Student: The target is the bacterial small ribosomal subunit protein bS16: MAVKIRLKRMGSKRNPFYRIVVADSRSPRDGRSIEQIGTYNPVVNPVEVKIDEEKALDWMSKGAKPSDTVRNLFSNEGIMKKFHEQKNSK

The starting binder is a nanobody: QVQLVETGGGLVQAGGSLRLSCATSGFTFNTLREGWYRQAPGKERELVASILITGELNYADSVKGRFTISRDNAKNTISLEMNSLKPDDTAVYYCNIHYGSSPGGQNWGQGTQVTVSS

The two are predicted to dock like this:
Amino acid sequence: MAVKIRLKRMGSKRNPFYRIVVADSRSPRDGRSIEQIGTYNPVVNPVEVKIDEEKALDWMSKGAKPSDTVRNLFSNEGIMKKFHEQKNSK
Amino acid sequence: QVQLVETGGGLVQAGGSLRLSCATSGFTFNTLREGWYRQAPGKERELVASILITGELNYADSVKGRFTISRDNAKNTISLEMNSLKPDDTAVYYCNIHYGSSPGGQNWGQGTQVTVSS
């Protein structure tokens, strides 16, 4: 089973807003997701990023693959560093 | 050190055009948002145009169809092409880069004055 973590575009044309969702890679982009683990609100200042860090780390430990954009977002929030540290502490 | 240097401001007649450039350096992260803000005297700083982490372009309603934001990765520049300028566009324009959600992840340039005469 291939599980991915990706952004799902929400909001209106004038007010972009994104959910960070876990989904089966075979599911349609607009289809059902397994779980929402965060949000990215790029129209406020400062930019608002909210991520359930425990769920993000848990899903990646189970082999979920973040998209390039989500990986960049996780890196900016320090989550990829924590993921690597958890792997090294084993 | 993150450094942002704006150029291209000046005095222009209404209906004219200007191109602002922002030279960027000193960061190693992908950004959460890159953009241009402006602040007129006695008003709050407002978003003009931005490039989101997804690549989506976002514009203030007041500038749609007249302004174009772009990024040149080879030159490390963020540009704002401003056409059909109006006196209401008179402001100091600031380049802004956000590379983390904490306050320390936001960086501003010094600003460049744009004055549009009637």
């Amino acid at each position: 089973m291939a599980v991915k973590i990706r952004l799902k575009r929400m909001g209106s044309k004038r007010n972009p807003f994104y959910r960070i969702v876990v989904a089966d890679s075979r599911s349609p982009r607009d289809g059902r997701s397994i779980e929402q683990i965060g949000t990215y609100n790029p129209v406020v200042n400062p930019v608002e990023v909210k991520i359930d860090e425990e769920k993000a780390l848990d899903w990646m430990s189970k082999g979920a693959k973040p998209s390039d954009t989500v990986r960049n977002l996780f890196s900016n929030e320090g989550i990829m560093k924590k993921f690597h540290e958890q792997k090294n502490s084993k | 050190q993150v450094q942002l240097v704006e150029t291209g401001g000046g005095l222009v007649q209404a209906g004219g055009s200007l191109r602002l450039s922002c030279a960027t350096s000193g960061f190693t992260f992908n950004t959460l948002r890159e953009g241009w803000y402006r602040q007129a005297p006695g008003k709050e700083r407002e978003l003009v145009a931005s490039i989101l982490i997804t690549g989506e372009l976002n514009y203030a309603d007041s500038v749609k169809g007249r302004f174009t934001i772009s990024r040149d990765n080879a030159k490390n520049t963020i540009s704002l092409e401003m056409n059909s300028l109006k006196p209401d566009d008179t402001a100091v324009y600031y380049c802004n880069i956000h590379y983390g959600s904490s306050p320390g992840g936001q960086n501003w340039g010094q600003g460049t004055q744009v004055t549009v005469s009637s």

Every structure and binding outcome here is predicted by computation, not measured.

Numbering each chain sequentially, if the binder carries E56K+S101V, does its predicted binding get stronger?

Tutor: No, it gets far weaker, so the starting design remains the baseline. The binder's Glu56, in CDR2, forms a salt bridge with target Arg9 and a hydrogen bond with Tyr18. Lysine loses both and puts a positive charge beside Arg9. In CDR3, valine touches target Asn76 and Glu77 but loses Ser101's hydrogen bonds to Glu77. Charge repulsion is a likely cause, though the edits come together.

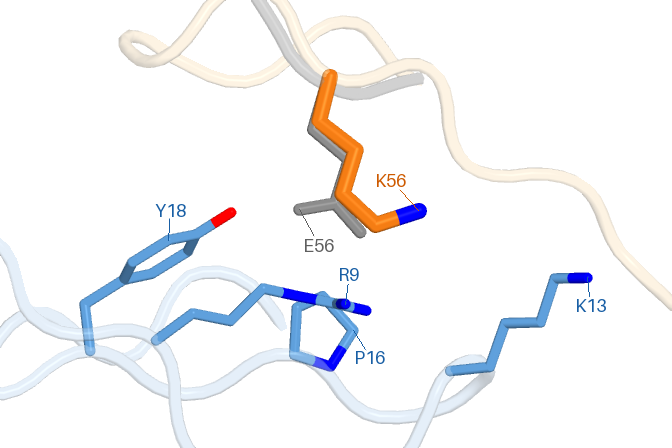
E56K near target Arg9 and Tyr18, with the old side chain gray, the new one orange and target residues blue. In every panel, a dashed line is a polar contact in that particular model; the text goes by what most predictions agree on, which may be fewer bonds.

Student: Does L32T+I53R raise, lower or preserve predicted binding?

Tutor: It lowers it sharply, leaving no reliable docked structure. The binder's Leu32, in CDR1, rests against target Val47, Val49 and Asn76, while its Ile53, in CDR2, meets Tyr40, Thr69, Asn72 and Leu73. Both hydrogen-bond to target Tyr40 through the backbone. Polar or charged replacements probably suit this largely hydrophobic surface poorly.

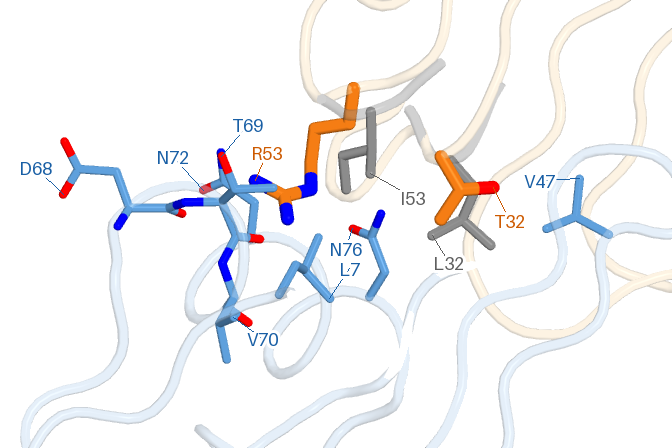
L32T+I53R laid onto the earlier design's pose, near target Val47, Thr69 and Asn72.

Student: What is L52T expected to do to the interaction?

Tutor: It loosens it greatly, and the binder's placement becomes uncertain. Leu52, in CDR2, lies against target Pro16 and Pro42. Threonine is shorter and more polar, so it presumably covers those nonpolar rings less well.

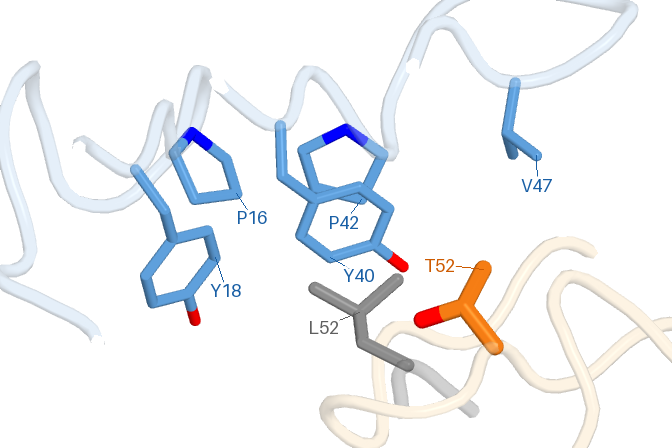
L52T near target Pro16 and Pro42.

Student: Would L32F strengthen binding in the model?

Tutor: No, it weakens it greatly. Phenylalanine keeps leucine's contacts and also reaches target Leu73 and Glu77, so the contacts alone don't explain the loss. The rigid ring may be too bulky for the site.

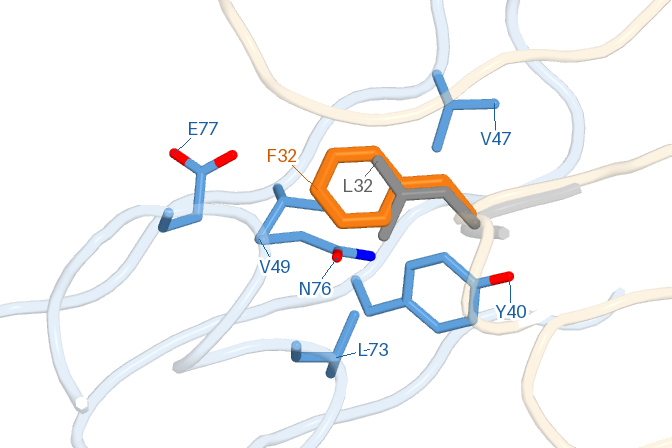
L32F among target Val47, Val49, Leu73 and Glu77.

Student: Is Y99L+S102R predicted to raise, lower or preserve binding?

Tutor: It raises it, and this becomes the baseline. In CDR3, Tyr99 only grazes target Asn76, whereas Leu99 makes a backbone hydrogen bond to it. Position 102 has no steady contact before or after. Elsewhere, the binder's framework Tyr37 gains a hydrogen bond to target Asn45, and its Asn58 eases away from target Pro16. The loop may sit better, but neither edit can take sole credit.

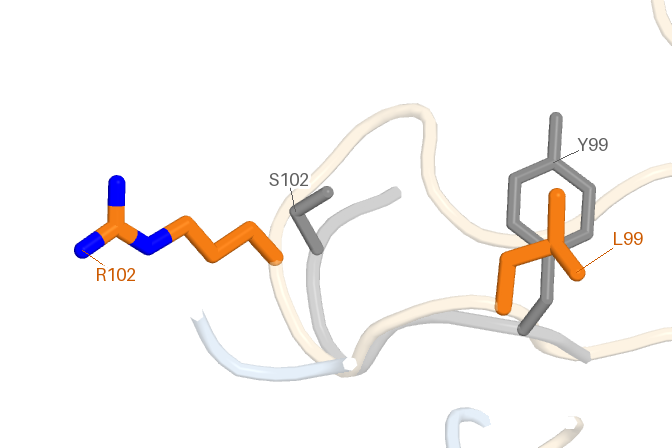
Y99L+S102R, with no target residue near enough to be drawn.

Student: What does S101G do to the modelled interaction?

Tutor: Nothing notable, and the baseline stays. Glycine gives up serine's contact with target Val49 and its hydrogen bonds to Glu77, and merely brushes Asn76. The binder's Phe29 and Asn30 gain contacts with that asparagine, while its Leu32, Arg33 and Tyr37 each lose a contact. Serine seems dispensable, perhaps because the interface readjusts.

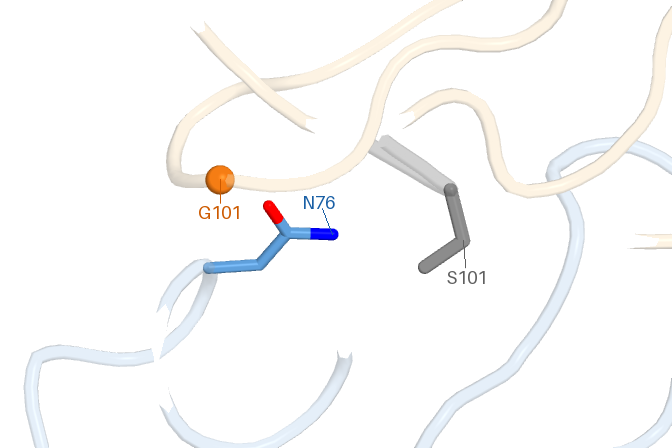
S101G near target Asn76, with the old binder laid onto the new pose.

Student: With I53E+S101N, does predicted binding get stronger?

Tutor: No, it gets much weaker, with no dependable binding arrangement. Glutamate puts a charge where Ile53 meets target Tyr40 and Leu73, and burying an unpaired charge is usually costly. Since position 101 tolerates glycine, I suspect the glutamate more, though asparagine could contribute.

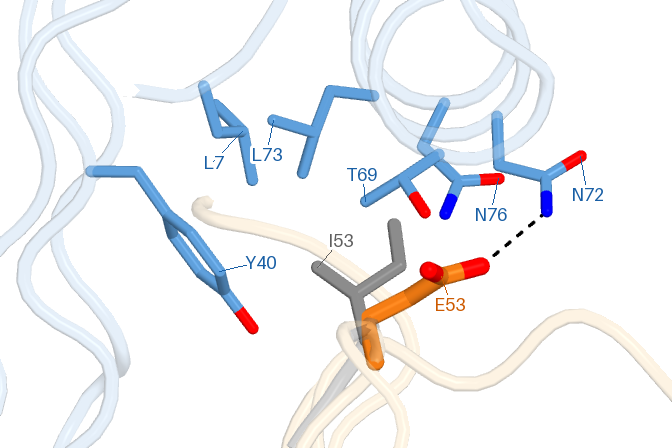
I53E near target Tyr40, Thr69 and Leu73.

Student: Does S101T raise, lower or preserve computed binding?

Tutor: It preserves it, and the baseline keeps serine. Threonine also carries a hydroxyl, and it retains the hydrogen bonds to target Glu77 and the contact with Val49. It fits a little more closely against Glu77, with no evident benefit.

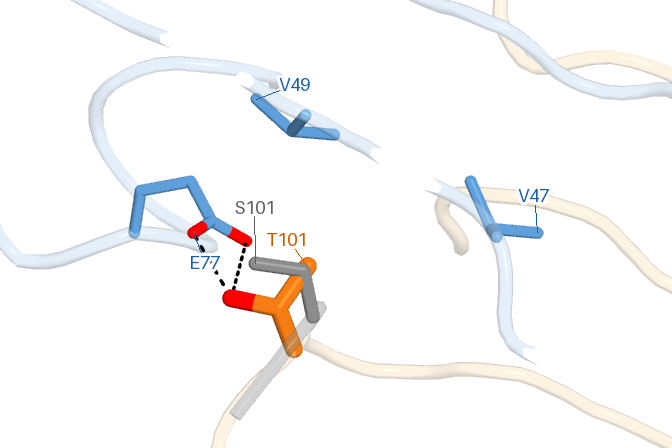
S101T beside target Val49 and Glu77.

Student: What does H98Q do to the predicted interaction?

Tutor: It tightens it, and Gln98 joins the baseline. In CDR3, histidine and glutamine both lie against target Pro46 and Val47 and hydrogen-bond to the Val47 backbone. Those unchanged contacts don't explain the gain, although the more flexible glutamine might make the bond with better geometry.

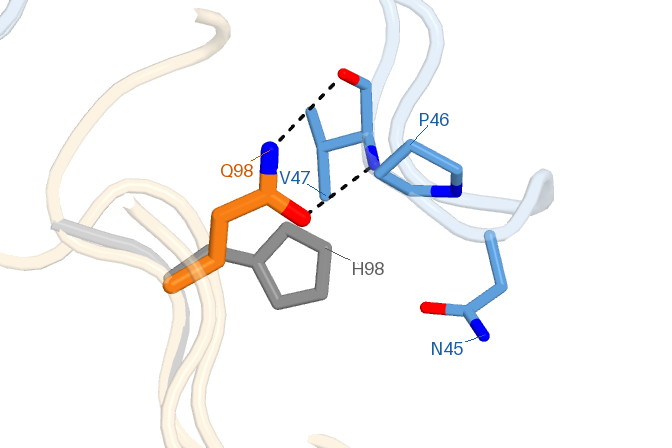
H98Q beside target Pro46 and Val47.

Student: If the binder carries I53F+L99T, is stronger binding expected?

Tutor: No, much weaker binding is. Phe53 still meets target Tyr40, Thr69 and Leu73 but loses Asn72, and Thr99 loses the backbone hydrogen bond to target Asn76. The binder's Gln106 picks up a contact with target Pro46. The ring may fit poorly, or CDR3 may shift; this step can't separate the two.

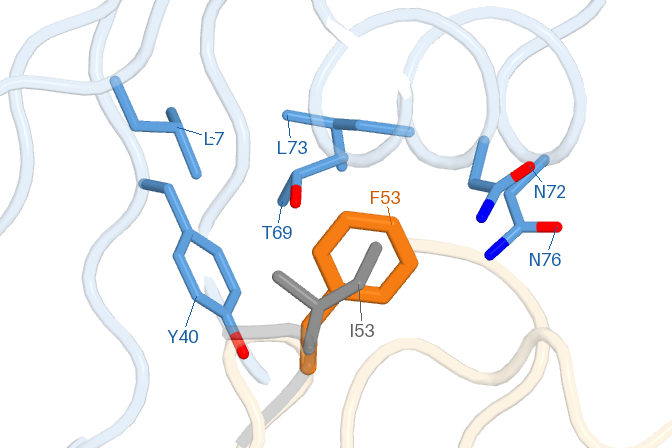
I53F among target Tyr40, Asn72 and Leu73.

Student: Does L52F+L99I raise, lower or preserve binding in the model?

Tutor: It preserves it, so the baseline stands. Phe52 covers target Pro16 and Pro42 as leucine does and extends to Val43. Ile99 keeps the backbone bond to target Asn76, and the binder's Arg33 settles against target Asn45. Given the threonine result, position 52 appears to need a sizeable hydrophobic group, with some freedom of shape.

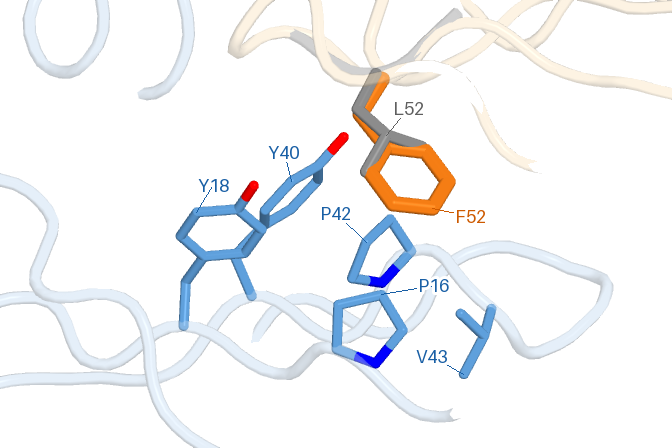
L52F near target Pro16, Pro42 and Val43.

Student: What is L32F+N58L predicted to do to the interaction?

Tutor: It plainly loosens it. Phe32 again reaches target Leu73 and Glu77. In CDR2, Leu58 rests on target Pro16, which Asn58 only skims. Meanwhile the binder's Leu52 loses that proline and its Ser101 loses target Val49. Phenylalanine is the likelier cause, since it lowers predicted binding on its own in the starting design.

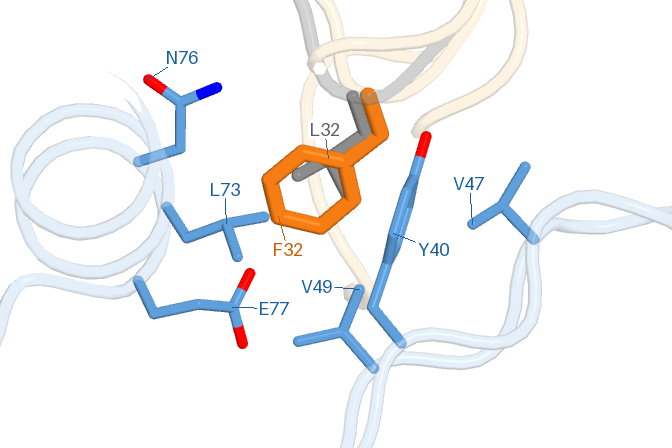
L32F near target Val49, Leu73 and Glu77.

Student: Would T31A make computed binding stronger?

Tutor: No, it stays about the same, and Thr31 remains. Either residue at this CDR1 position hardly reaches target Asn76. The binder's Phe29 gains a contact with target Ser75, while its Asn30 loses a hydrogen bond to target Asn72 and its Leu32 slips off Asn76. The threonine side chain apparently contributes little.

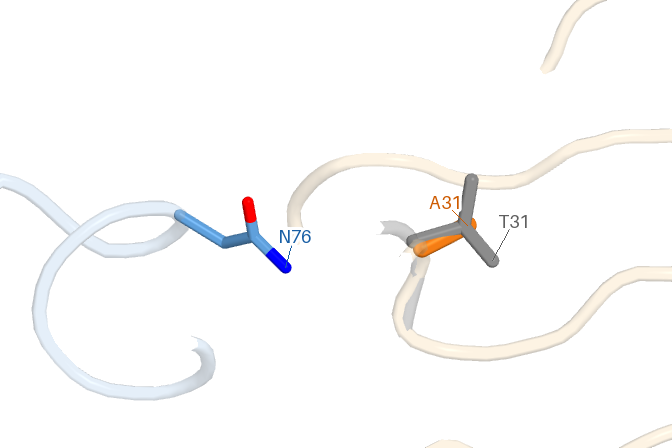
T31A near target Asn76.

Student: Does I53E+R102N raise, lower or preserve predicted binding?

Tutor: It lowers it greatly, and no convincing complex emerges. The binder's Arg102 has only a glancing contact with target Glu77, whereas Ile53 sits firmly among target Tyr40, Thr69, Asn72 and Leu73. Seeing this result with two different partner edits points toward the glutamate, without isolating it.

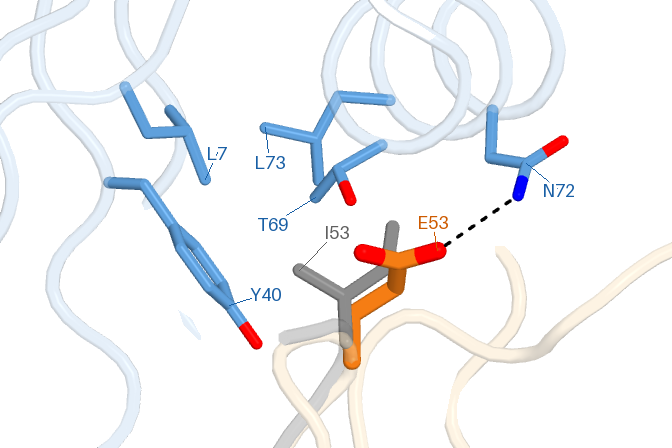
I53E among target Tyr40, Asn72 and Leu73.

Student: What does L32A+R102G do to the modelled interaction?

Tutor: It loosens it severely. Ala32 keeps no steady contact, losing target Val47, Val49, Asn76 and the backbone bond to Tyr40. Position 102 stays marginal, brushing target Pro46 and Val47 instead of Glu77. Alanine is probably too small to fill leucine's place, though glycine may also make CDR3 floppier.

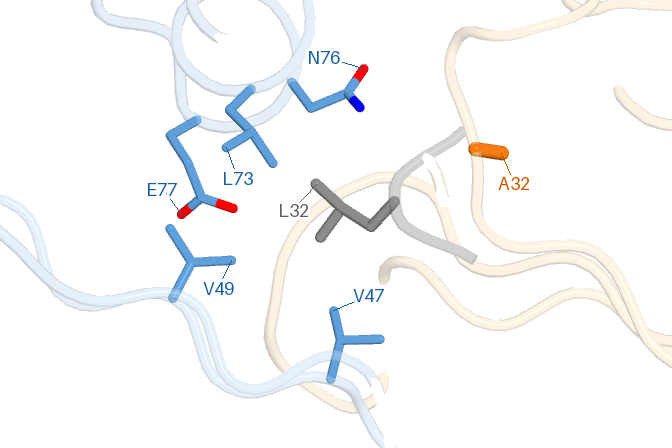
L32A near target Val47, Val49 and Asn76.

Student: With R33P+N58D, is binding predicted to get stronger?

Tutor: No, it gets far weaker, and the binder has no trustworthy placement. Its Arg33, in CDR1, hydrogen-bonds to target Asn45 and the backbone of Pro42 and Val44, and leans on Val47. Proline cannot donate those bonds and restricts the backbone. That seems likelier to matter than adding a charge at the peripheral Asn58, but neither edit appears alone.

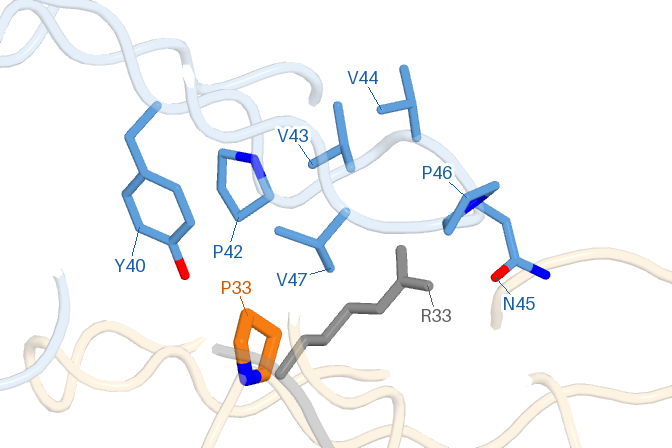
R33P beside the target loop from Pro42 to Val47.

Student: Is T54I expected to raise, lower or preserve binding?

Tutor: It lowers it substantially. The binder's Thr54, in CDR2, both touches target Tyr18 and hydrogen-bonds to it. Isoleucine still touches the tyrosine and adds target Thr69, but lacks the hydroxyl. Extra nonpolar contact apparently cannot replace that bond, and the added bulk may also hurt.

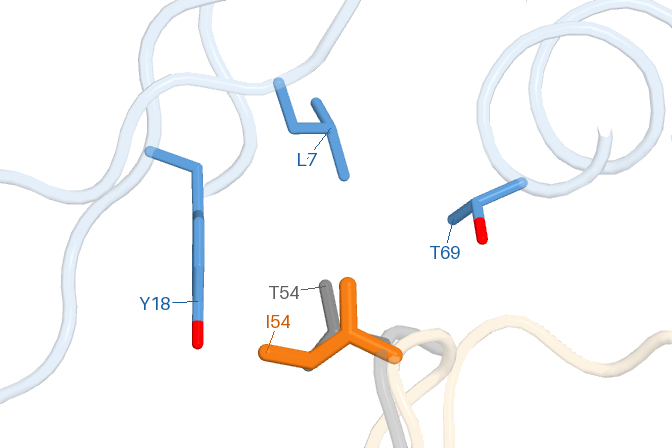
T54I near target Tyr18 and Thr69.

Student: What does N30G do to the computed interaction?

Tutor: Nothing notable, and the baseline is unchanged. In CDR1, glycine loses asparagine's contacts with target Asn72 but keeps the backbone bond to Asn76. The binder's Leu99 loses its own bond to Asn76, and its Glu56 gains a contact with target Pro16. Neither lost bond seems essential.

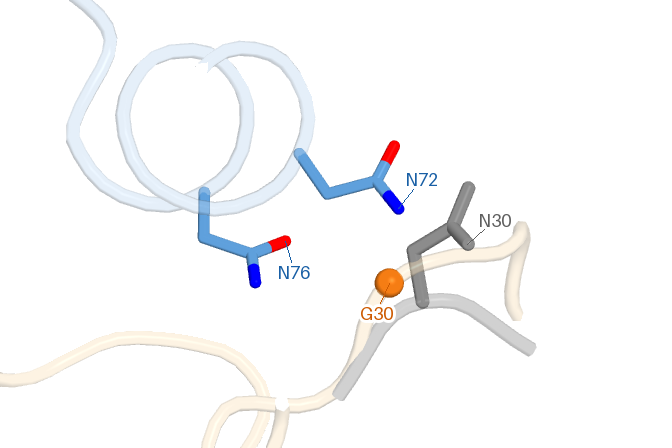
N30G near target Asn72 and Asn76.

Student: If the binder carries R33K, does predicted binding get stronger?

Tutor: No, it stays about the same, so Arg33 is kept. Lysine retains the hydrogen bond to the target's Pro42 backbone and the contact with Val47. It loses the bonds to target Val44 and Asn45, and the binder's Asn30 loses its bond to target Asn72. A long, positive hydrogen-bond donor seems sufficient here.

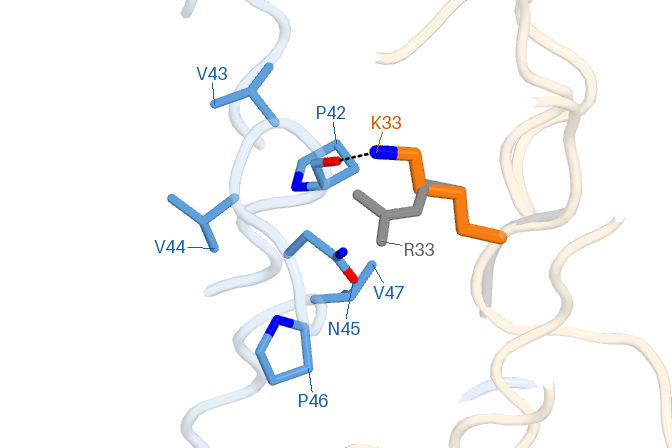
R33K beside target Pro42, Val44, Asn45 and Val47.

Student: Which design is best overall?

Tutor: The one carrying H98Q+Y99L+S102R, which has a confidently modelled interface and is predicted to bind far better than the start: QVQLVETGGGLVQAGGSLRLSCATSGFTFNTLREGWYRQAPGKERELVASILITGELNYADSVKGRFTISRDNAKNTISLEMNSLKPDDTAVYYCNIQLGSRPGGQNWGQGTQVTVSS

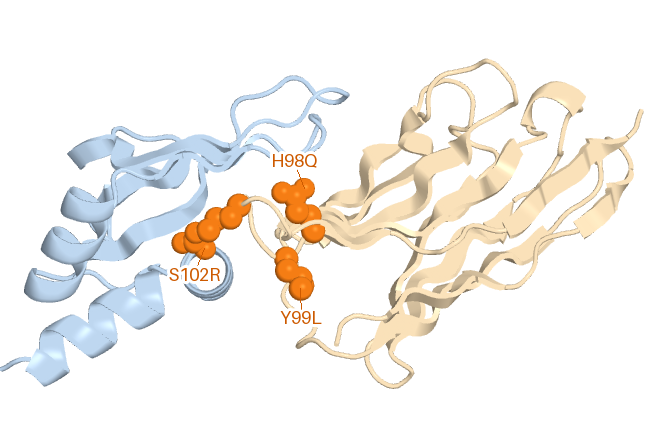
The final complex, with the target pale blue, the binder pale orange and side chains that differ from the start as orange spheres.

Student: What does this target want from a binder?

Tutor: The predictions favor medium-sized aliphatic side chains at the center: binder Leu32 against target Val47 and Val49, and Ile53 against target Tyr40 and Leu73. Binder position 52 suits leucine or phenylalanine over target Pro16 and Pro42.

Around these, they favor matched polar groups: binder Thr54 for target Tyr18, Glu56 for target Arg9, and arginine or lysine at 33 for the target backbone at Pro42. In CDR3, they prefer Gln98 beside target Val47, along with the Leu99 and Arg102 pair. Binder positions 30, 31 and 101 tolerate the small replacements tried singly.

The clearest things to avoid are phenylalanine at 32, threonine at 52 and isoleucine at 54. On the less direct evidence of paired edits, the predictions also disfavor a small residue at 32, a charge or ring at 53, proline at 33 and a positive charge facing target Arg9.